# Side-chain requirements for a minibinder against a DUF3850 domain-containing protein

The target was a DUF3850 domain-containing protein from a Candidatus Woesearchaeota archaeon, possibly a single domain of the full protein.

Target sequence: MFDVRYKGLRIEITLAACRESMSENIDLNDVVEILEDGYDCGTGKRKKGIVERCLRKGNKVFKTVVAQTSVRYLDGFQEDVWRLIHVGKFTYSRKHKRRE

The starting design, an 86-residue minibinder: MKISGKAKLSEEMLSIIEKLLKDEEILSLNAESVKLKVNGKEKKLLIYFVVVSVKKDGVERKREVRLIPEGGEIKAKVKPDDVEDQ

Structure prediction before any mutation:
């Protein structure tokens, strides 16, 4: 299992995010860069434990969404992780959205 | 027990899922797998995503199990119930 972390917690990828990662050519190292170097771009009301970050690179904006959760192993151990829900990119527009 | 999805689960994987969910009656499984590139294109990681329909105390629920076969071992985790919507 690859070990990519944000704020000390491993990132656990979902099936949907796997497919988005491959389709958009955004790997988990890119996800960490977006989370660490990006800005908050979530909409106004934020659910507890959900982090939405964006990072502008040239004419593209890269976005990722993670949610704090836990997983249980076969031996009963529980680990707190970030569930990677979404990764994507879109072309920057002159109506640039403010941080939300 | 009904098994669906494009991924084929080995007997070892089924046994691990049963152990992870030992307190619940397994009704069906849907299995998918993905080969995900790690650190560019150095190595692909094979990940099985299994959604398991279970029943306990007359209540049906879904569990998400992830299995990663690596080095002759299968690393398996289950997401707790009650985190279905984000």
């Amino acid at each position: 299992m690859f070990d990519v972390r944000y704020k000390g917690l491993r990132i656990e990828i979902t099936l949907a995010a796997c497919r988005e990662s491959m389709s958009e050519n955004i790997d988990l190292n890119d996800v960490v860069e977006i989370l660490e170097d990006g800005y908050d771009c979530g909409t106004g009301k934020r659910k507890k434990g959900i982090v939405e970050r964006c990072l502008r690179k040239g004419n593209k904006v890269f976005k990722t969404v993670v949610a704090q959760t836990s997983v249980r192993y076969l031996d009963g151990f529980q680990e707190d992780v970030w569930r990677l829900i979404h990764v994507g990119k879109f072309t920057y527009s002159r109506k640039h959205k403010r941080r939300e | 027990m009904k098994i669906s999805g494009k991924a084929k689960l080995s007997e070892e994987m089924l046994s691990i899922i049963e152990k992870l969910l030992k307190d619940e009656e397994i009704l069906s499984l849907n299995a998918e797998s993905v080969k995900l590139k790690v650190n560019g294109k150095e190595k692909k990681l094979l990940i099985y995503f299994v959604v398991v329909s279970v029943k306990k105390d007359g209540v049906e629920r879904k569990r998400e199990v992830r299995l990663i076969p690596e080095g002759g071992e299968i690393k398996a985790k289950v997401k707790p119930d009650d985190v279905e919507d984000q």

The site on the target combined a helical region (including L15, C18, R19, M22, L28 and N29) with strands bearing R10, E12, I13, T69 to Y73 and R83. Loops contributed M1, F2, D27 and L74, among others.

All structures and binding outcomes here were predicted by computation, and none came from an assay. In each trial, a script applied one or more swaps to the best binder so far, termed the current lead.

## The binder's loops and central strands

Trial 1 introduced V38→W/P80→Y, and the predicted binding outlook was strongly negative. Binder V38 had rested against target F2, and binder P80 against target S70 and V71. The variant could not be placed reliably on the target. The aromatic rings may have been too bulky, but neither could be blamed separately.

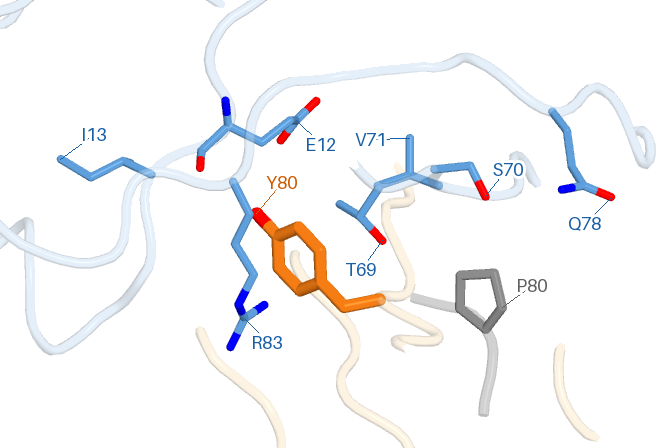
Binder P80→Y, overlaid on the earlier pose, with the old side chain gray, the new one orange and target residues, including S70 and V71, blue. Throughout, dashed lines are the polar contacts of just the one model drawn; only those that persist from model to model count as bonds in the text.

In trial 2, F49→Y/Q86→I ranked far below the current lead for predicted binding. Again, no dependable complex emerged. Binder F49 had nestled among target I13, T14, L15 and C18, whereas binder Q86 had no stable partner. The likelier cause was therefore the added hydroxyl, which is costly to bury in a largely nonpolar patch.

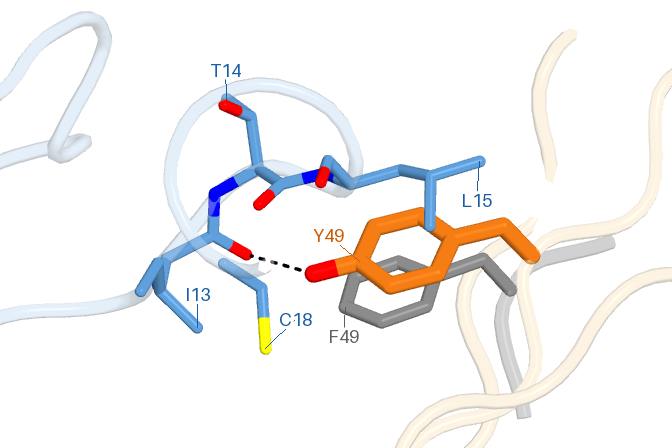
Binder F49→Y beside target I13, T14, L15 and C18.

The G40→A/K79→A variant of trial 3 showed better predicted binding and became the current lead. Binder G40 had only grazed target D27, while A40 formed a backbone hydrogen bond to it. Binder K79 had lain against the similarly charged target R83, and alanine removed that pairing, merely brushing target S70. The new bond, the relief of repulsion or both could have helped.

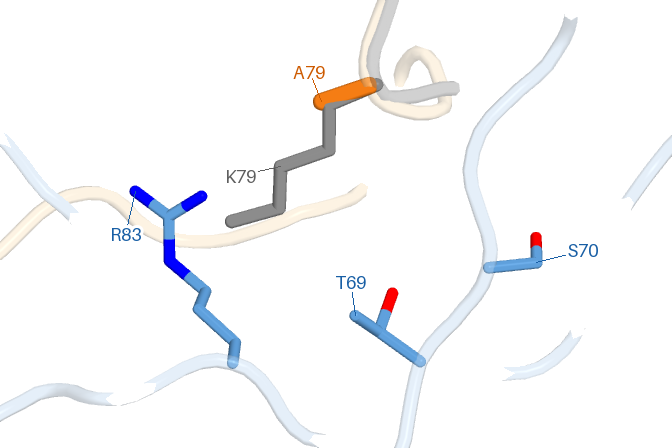
Binder K79→A with target T69, S70 and R83.

Placed in the current lead in trial 4, R66→S/K77→T shifted modelled binding favorably, and both swaps were kept. Binder R66 and K77 had each formed a salt bridge with target E12, but also sat near target R83 and R10, respectively. S66 scarcely reached E12, while T77 hydrogen-bonded to it and retained the packing on target V71 and Y73. Small neutral side chains apparently suited an acid flanked by arginines better than long cationic ones did.

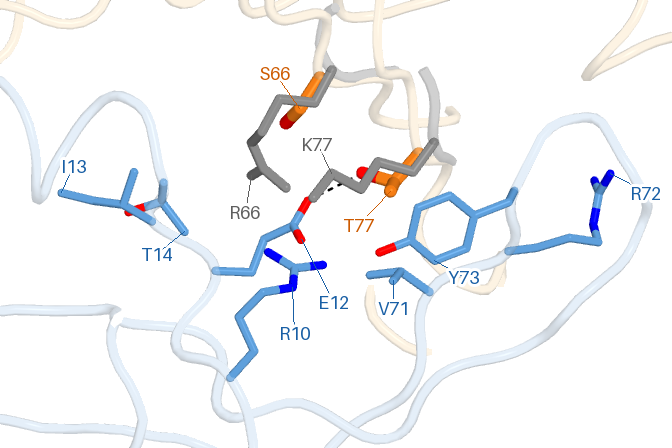
Binder R66→S/K77→T with target residues including R10, E12, V71 and Y73.

## The binder's termini and sheet face

In trial 5, I68→M/Q86→Y seemed to do nothing for predicted binding and was not retained. Neither residue at binder position 68 engaged the target steadily. Binder Y86 found new packing on target I50, A67 and I85, and binder D85 gained a salt bridge to target K47, yet this broader footprint brought no evident benefit.

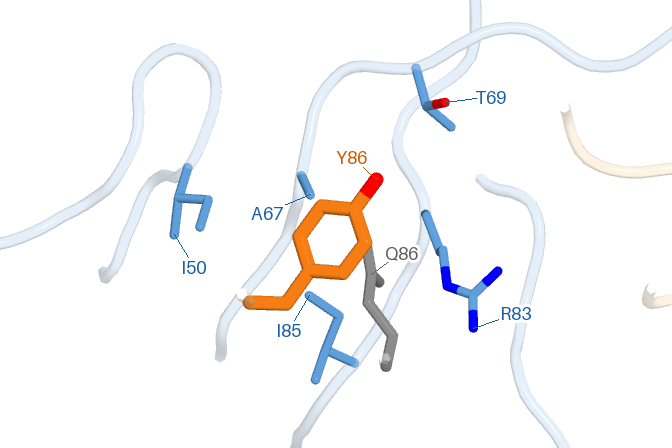
Binder Q86→Y near target I50, A67 and I85, with the old binder overlaid on the new pose.

According to the calculations for trial 6, F49→L/T77→V appeared to compromise binding. Binder L49 kept most of the phenylalanine's partners but lost target T14. Binder V77 still packed on target V71 and Y73 and reached M1, but lacked the hydroxyl to bond with target E12. Binder E70 also let go of target M1. The effects of these losses could not be separated.

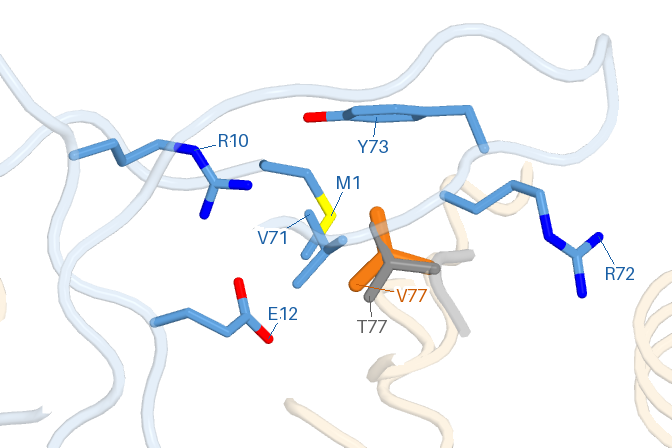
Binder T77→V with target residues including M1, E12, V71 and Y73.

For S4→T, in trial 7, the computed binding outlook was probably neutral. Neither side chain on the binder's first strand made lasting contact with the target, and binder P80 lost its packing on target S70 without apparent cost.

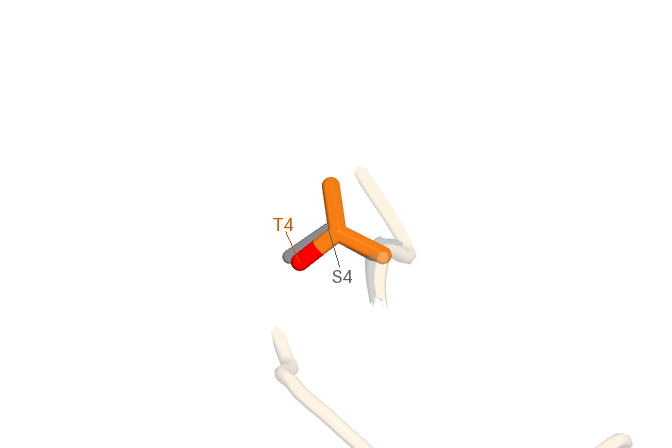
Binder S4→T, with no target residue near enough to draw.

## The target's L74 loop and helical face

Trial 8 tested E64→A/A76→V, which ranked lower than the current lead for predicted binding. Truncating binder E64 removed its salt bridge to target R83. Binder A76 had skimmed target R72 to L74; valine packed on L74, but binder L20 lost its backbone hydrogen bond to target R72, and binder V78 its packing there. The missing charge pair or a displacement by the larger valine could each have been responsible.

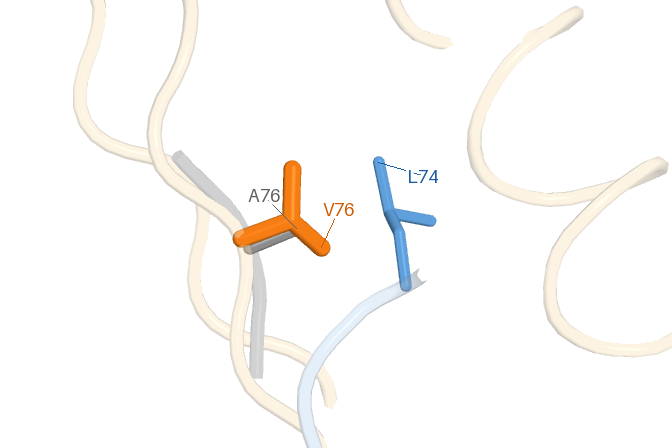
Binder A76→V beside target L74.

The E32→F/E70→W variant of trial 9 showed essentially unchanged binding in the model and was set aside. Binder F32 stayed on target L15 but gave up the salt bridge to R19, while binder W70 stayed on target M1 without the hydrogen bond to its backbone. New hydrogen bonds, from binder V38 to target N29 and binder E64 to target L15, may have compensated.

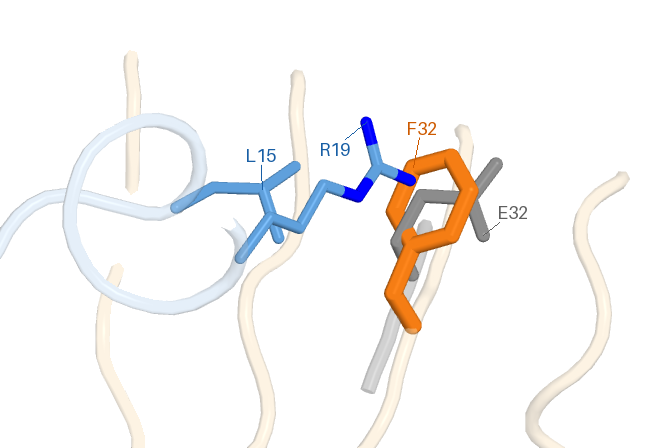
Binder E32→F with target L15 and R19.

Introduced in trial 10, K19→R left predicted binding where it was. On the binder's first helix, arginine lay against target L74 as lysine had, consistent with both offering an aliphatic stem.

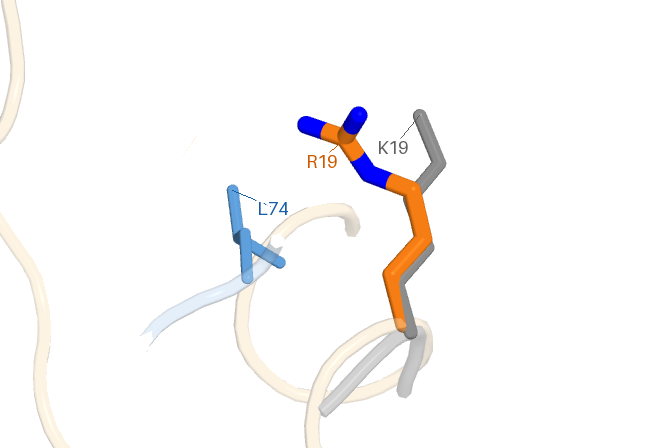
Binder K19→R beside target L74.

In trial 11, K19→N seemed to make no difference to computed binding. The shorter asparagine hardly reached target L74, suggesting that this packing by binder K19 contributed little. The current lead kept its lysine.

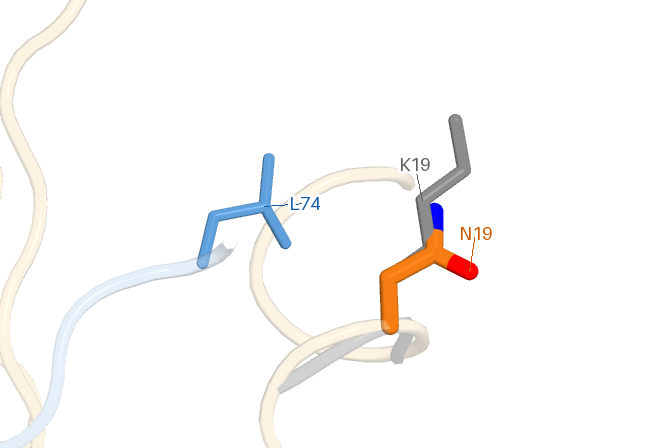
Binder K19→N beside target L74.

As modelled in trial 12, L36→E/T77→A appeared to weaken binding. Binder L36, on the second strand, had packed against target I13, C18 and L28. Glutamate kept only C18 of these and hydrogen-bonded to target S21, plausibly a poor exchange for nonpolar burial. Binder A77 preserved the packing on target V71 and Y73 but lost the bond to E12, so either swap may have contributed.

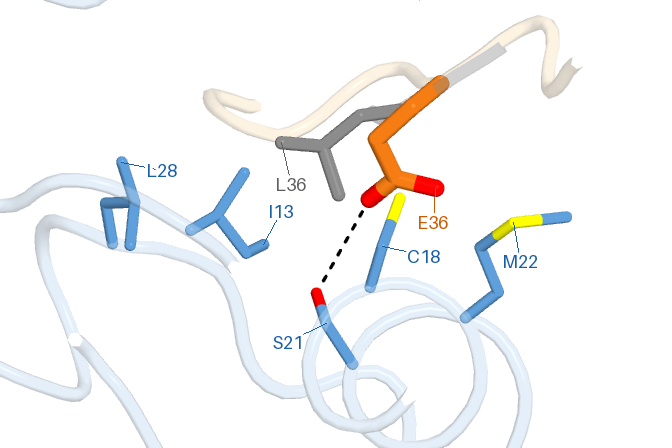
Binder L36→E among target I13, C18, S21, M22 and L28.

Trial 13 combined L20→W/A76→I, and the expected effect on binding was strongly negative. Both new side chains met target L74, but binder position 20 lost its backbone bond to target R72 and its packing on Y73. The salt bridge from binder E64 to target R83 also disappeared. The same polar links had been lost in trial 8, suggesting that bulk here unseated the binder.

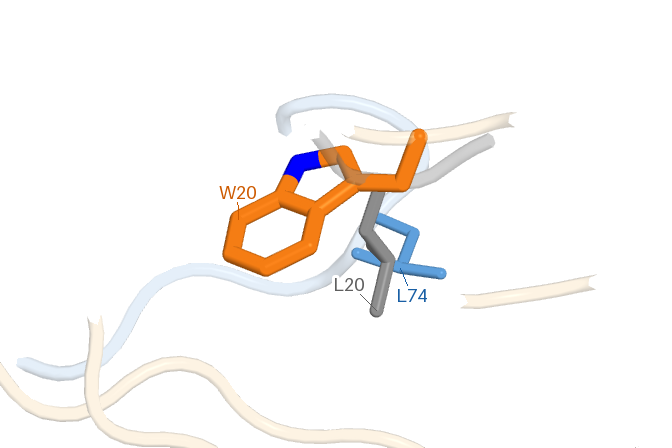
Binder L20→W beside target L74, with the old binder overlaid on the new pose.

## Strand contacts and the interface rim

Compared with the current lead, K75→F/V78→I in trial 14 ranked about equally for predicted binding and was not adopted. Binder F75 rested on target M1 as lysine had. Binder I78 preserved both the packing and the backbone pairing with target R72, as might be expected when one β-branched residue replaces another in a strand.

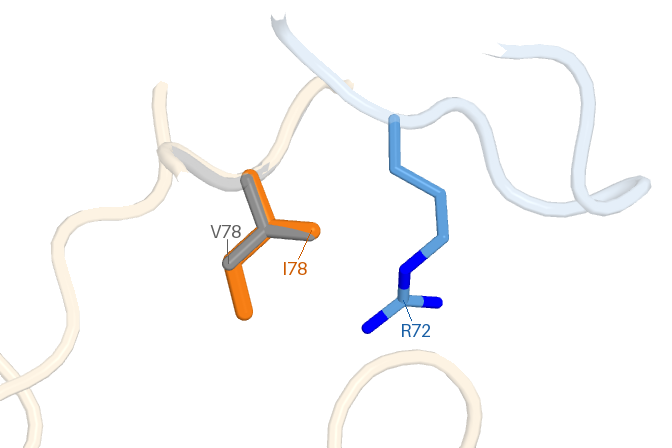
Binder V78→I beside target R72.

The S66→D/K75→M variant of trial 15 showed no clear change in predicted binding, and the current lead stood. Methionine at binder position 75 packed on target Y73 instead of M1. Binder D66 brought a like charge near target E12, and binder T77 lost its hydrogen bond to that residue. Either these changes cost little, or gains such as the renewed bond from binder A40 to target D27 offset them.

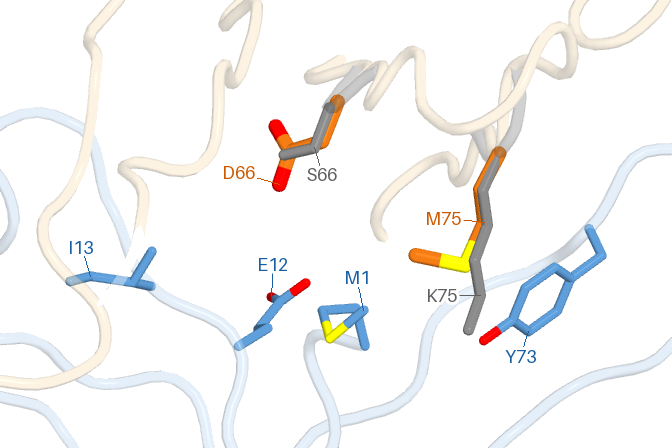
Binder S66→D/K75→M with target M1, E12, I13 and Y73.

Tested alone in trial 16, Q86→Y left modelled binding about where it was. The binder's terminal glutamine had no steady partner, and tyrosine only brushed target R46 and I50. The fuller packing of trial 5 did not recur, which argued against a firm anchor there.

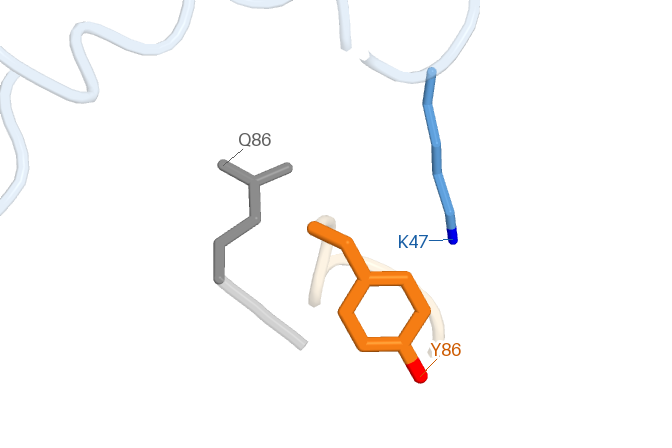
Binder Q86→Y near target K47, with the old binder overlaid on the new pose.

In trial 17, V34→L seemed to help predicted binding and was carried forward. Binder V34, on the second strand, had packed on target C18 and M22, and the longer leucine also reached L15. Backbone hydrogen bonds appeared from binder K37 to target L28 and from binder V38 to target N29. Filling the nonpolar helical face more completely may have settled this adjoining segment.

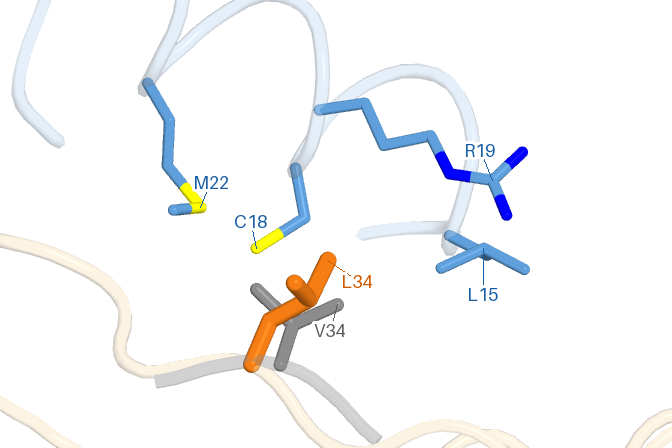
Binder V34→L with target L15, C18, R19 and M22.

## The interface as a whole

The best design carried V34→L/G40→A/R66→S/K77→T/K79→A. It ranked far above the starting design for predicted binding, and its interface was modelled with confidence.

Final sequence: MKISGKAKLSEEMLSIIEKLLKDEEILSLNAESLKLKVNAKEKKLLIYFVVVSVKKDGVERKREVSLIPEGGEIKATVAPDDVEDQ

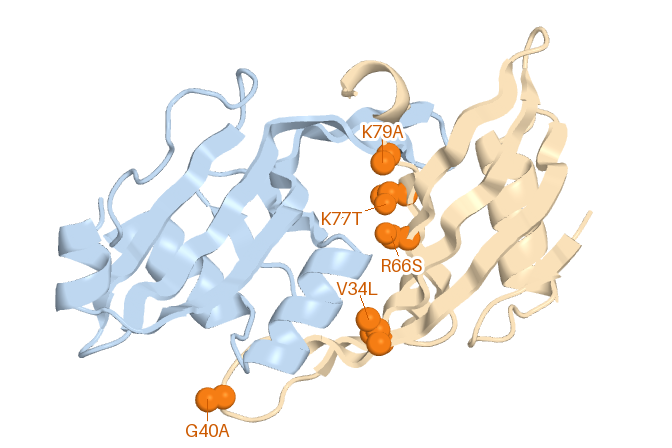
The final complex, with the target pale blue, the binder pale orange and side chains that differ from the start shown as orange spheres.

The predictions favored nonpolar binder side chains against target I13, L15, C18, M22 and L28: leucine at 34 and 36, and phenylalanine at 49. Only the benefit of L34 was isolated; the other preferences rested on paired swaps. Backbone hydrogen bonds supported this core, joining binder residues 37, 38 and 40 to target D27 to N29, and binder L20 and V78 to target R72. Around target R10, E12 and R83, the favored binder had small neutral residues at 66, 77 and 79, with threonine at 77, and kept glutamate at 64.

The same predictions argued against lysine or arginine near those target arginines, added polarity at binder positions 36 and 49, and extra bulk at 20, 38, 76 and 80. Binder positions 4, 19, 32, 68, 70, 75 and 78 tolerated the swaps tried, as did 86 with tyrosine, but none offered a predicted gain.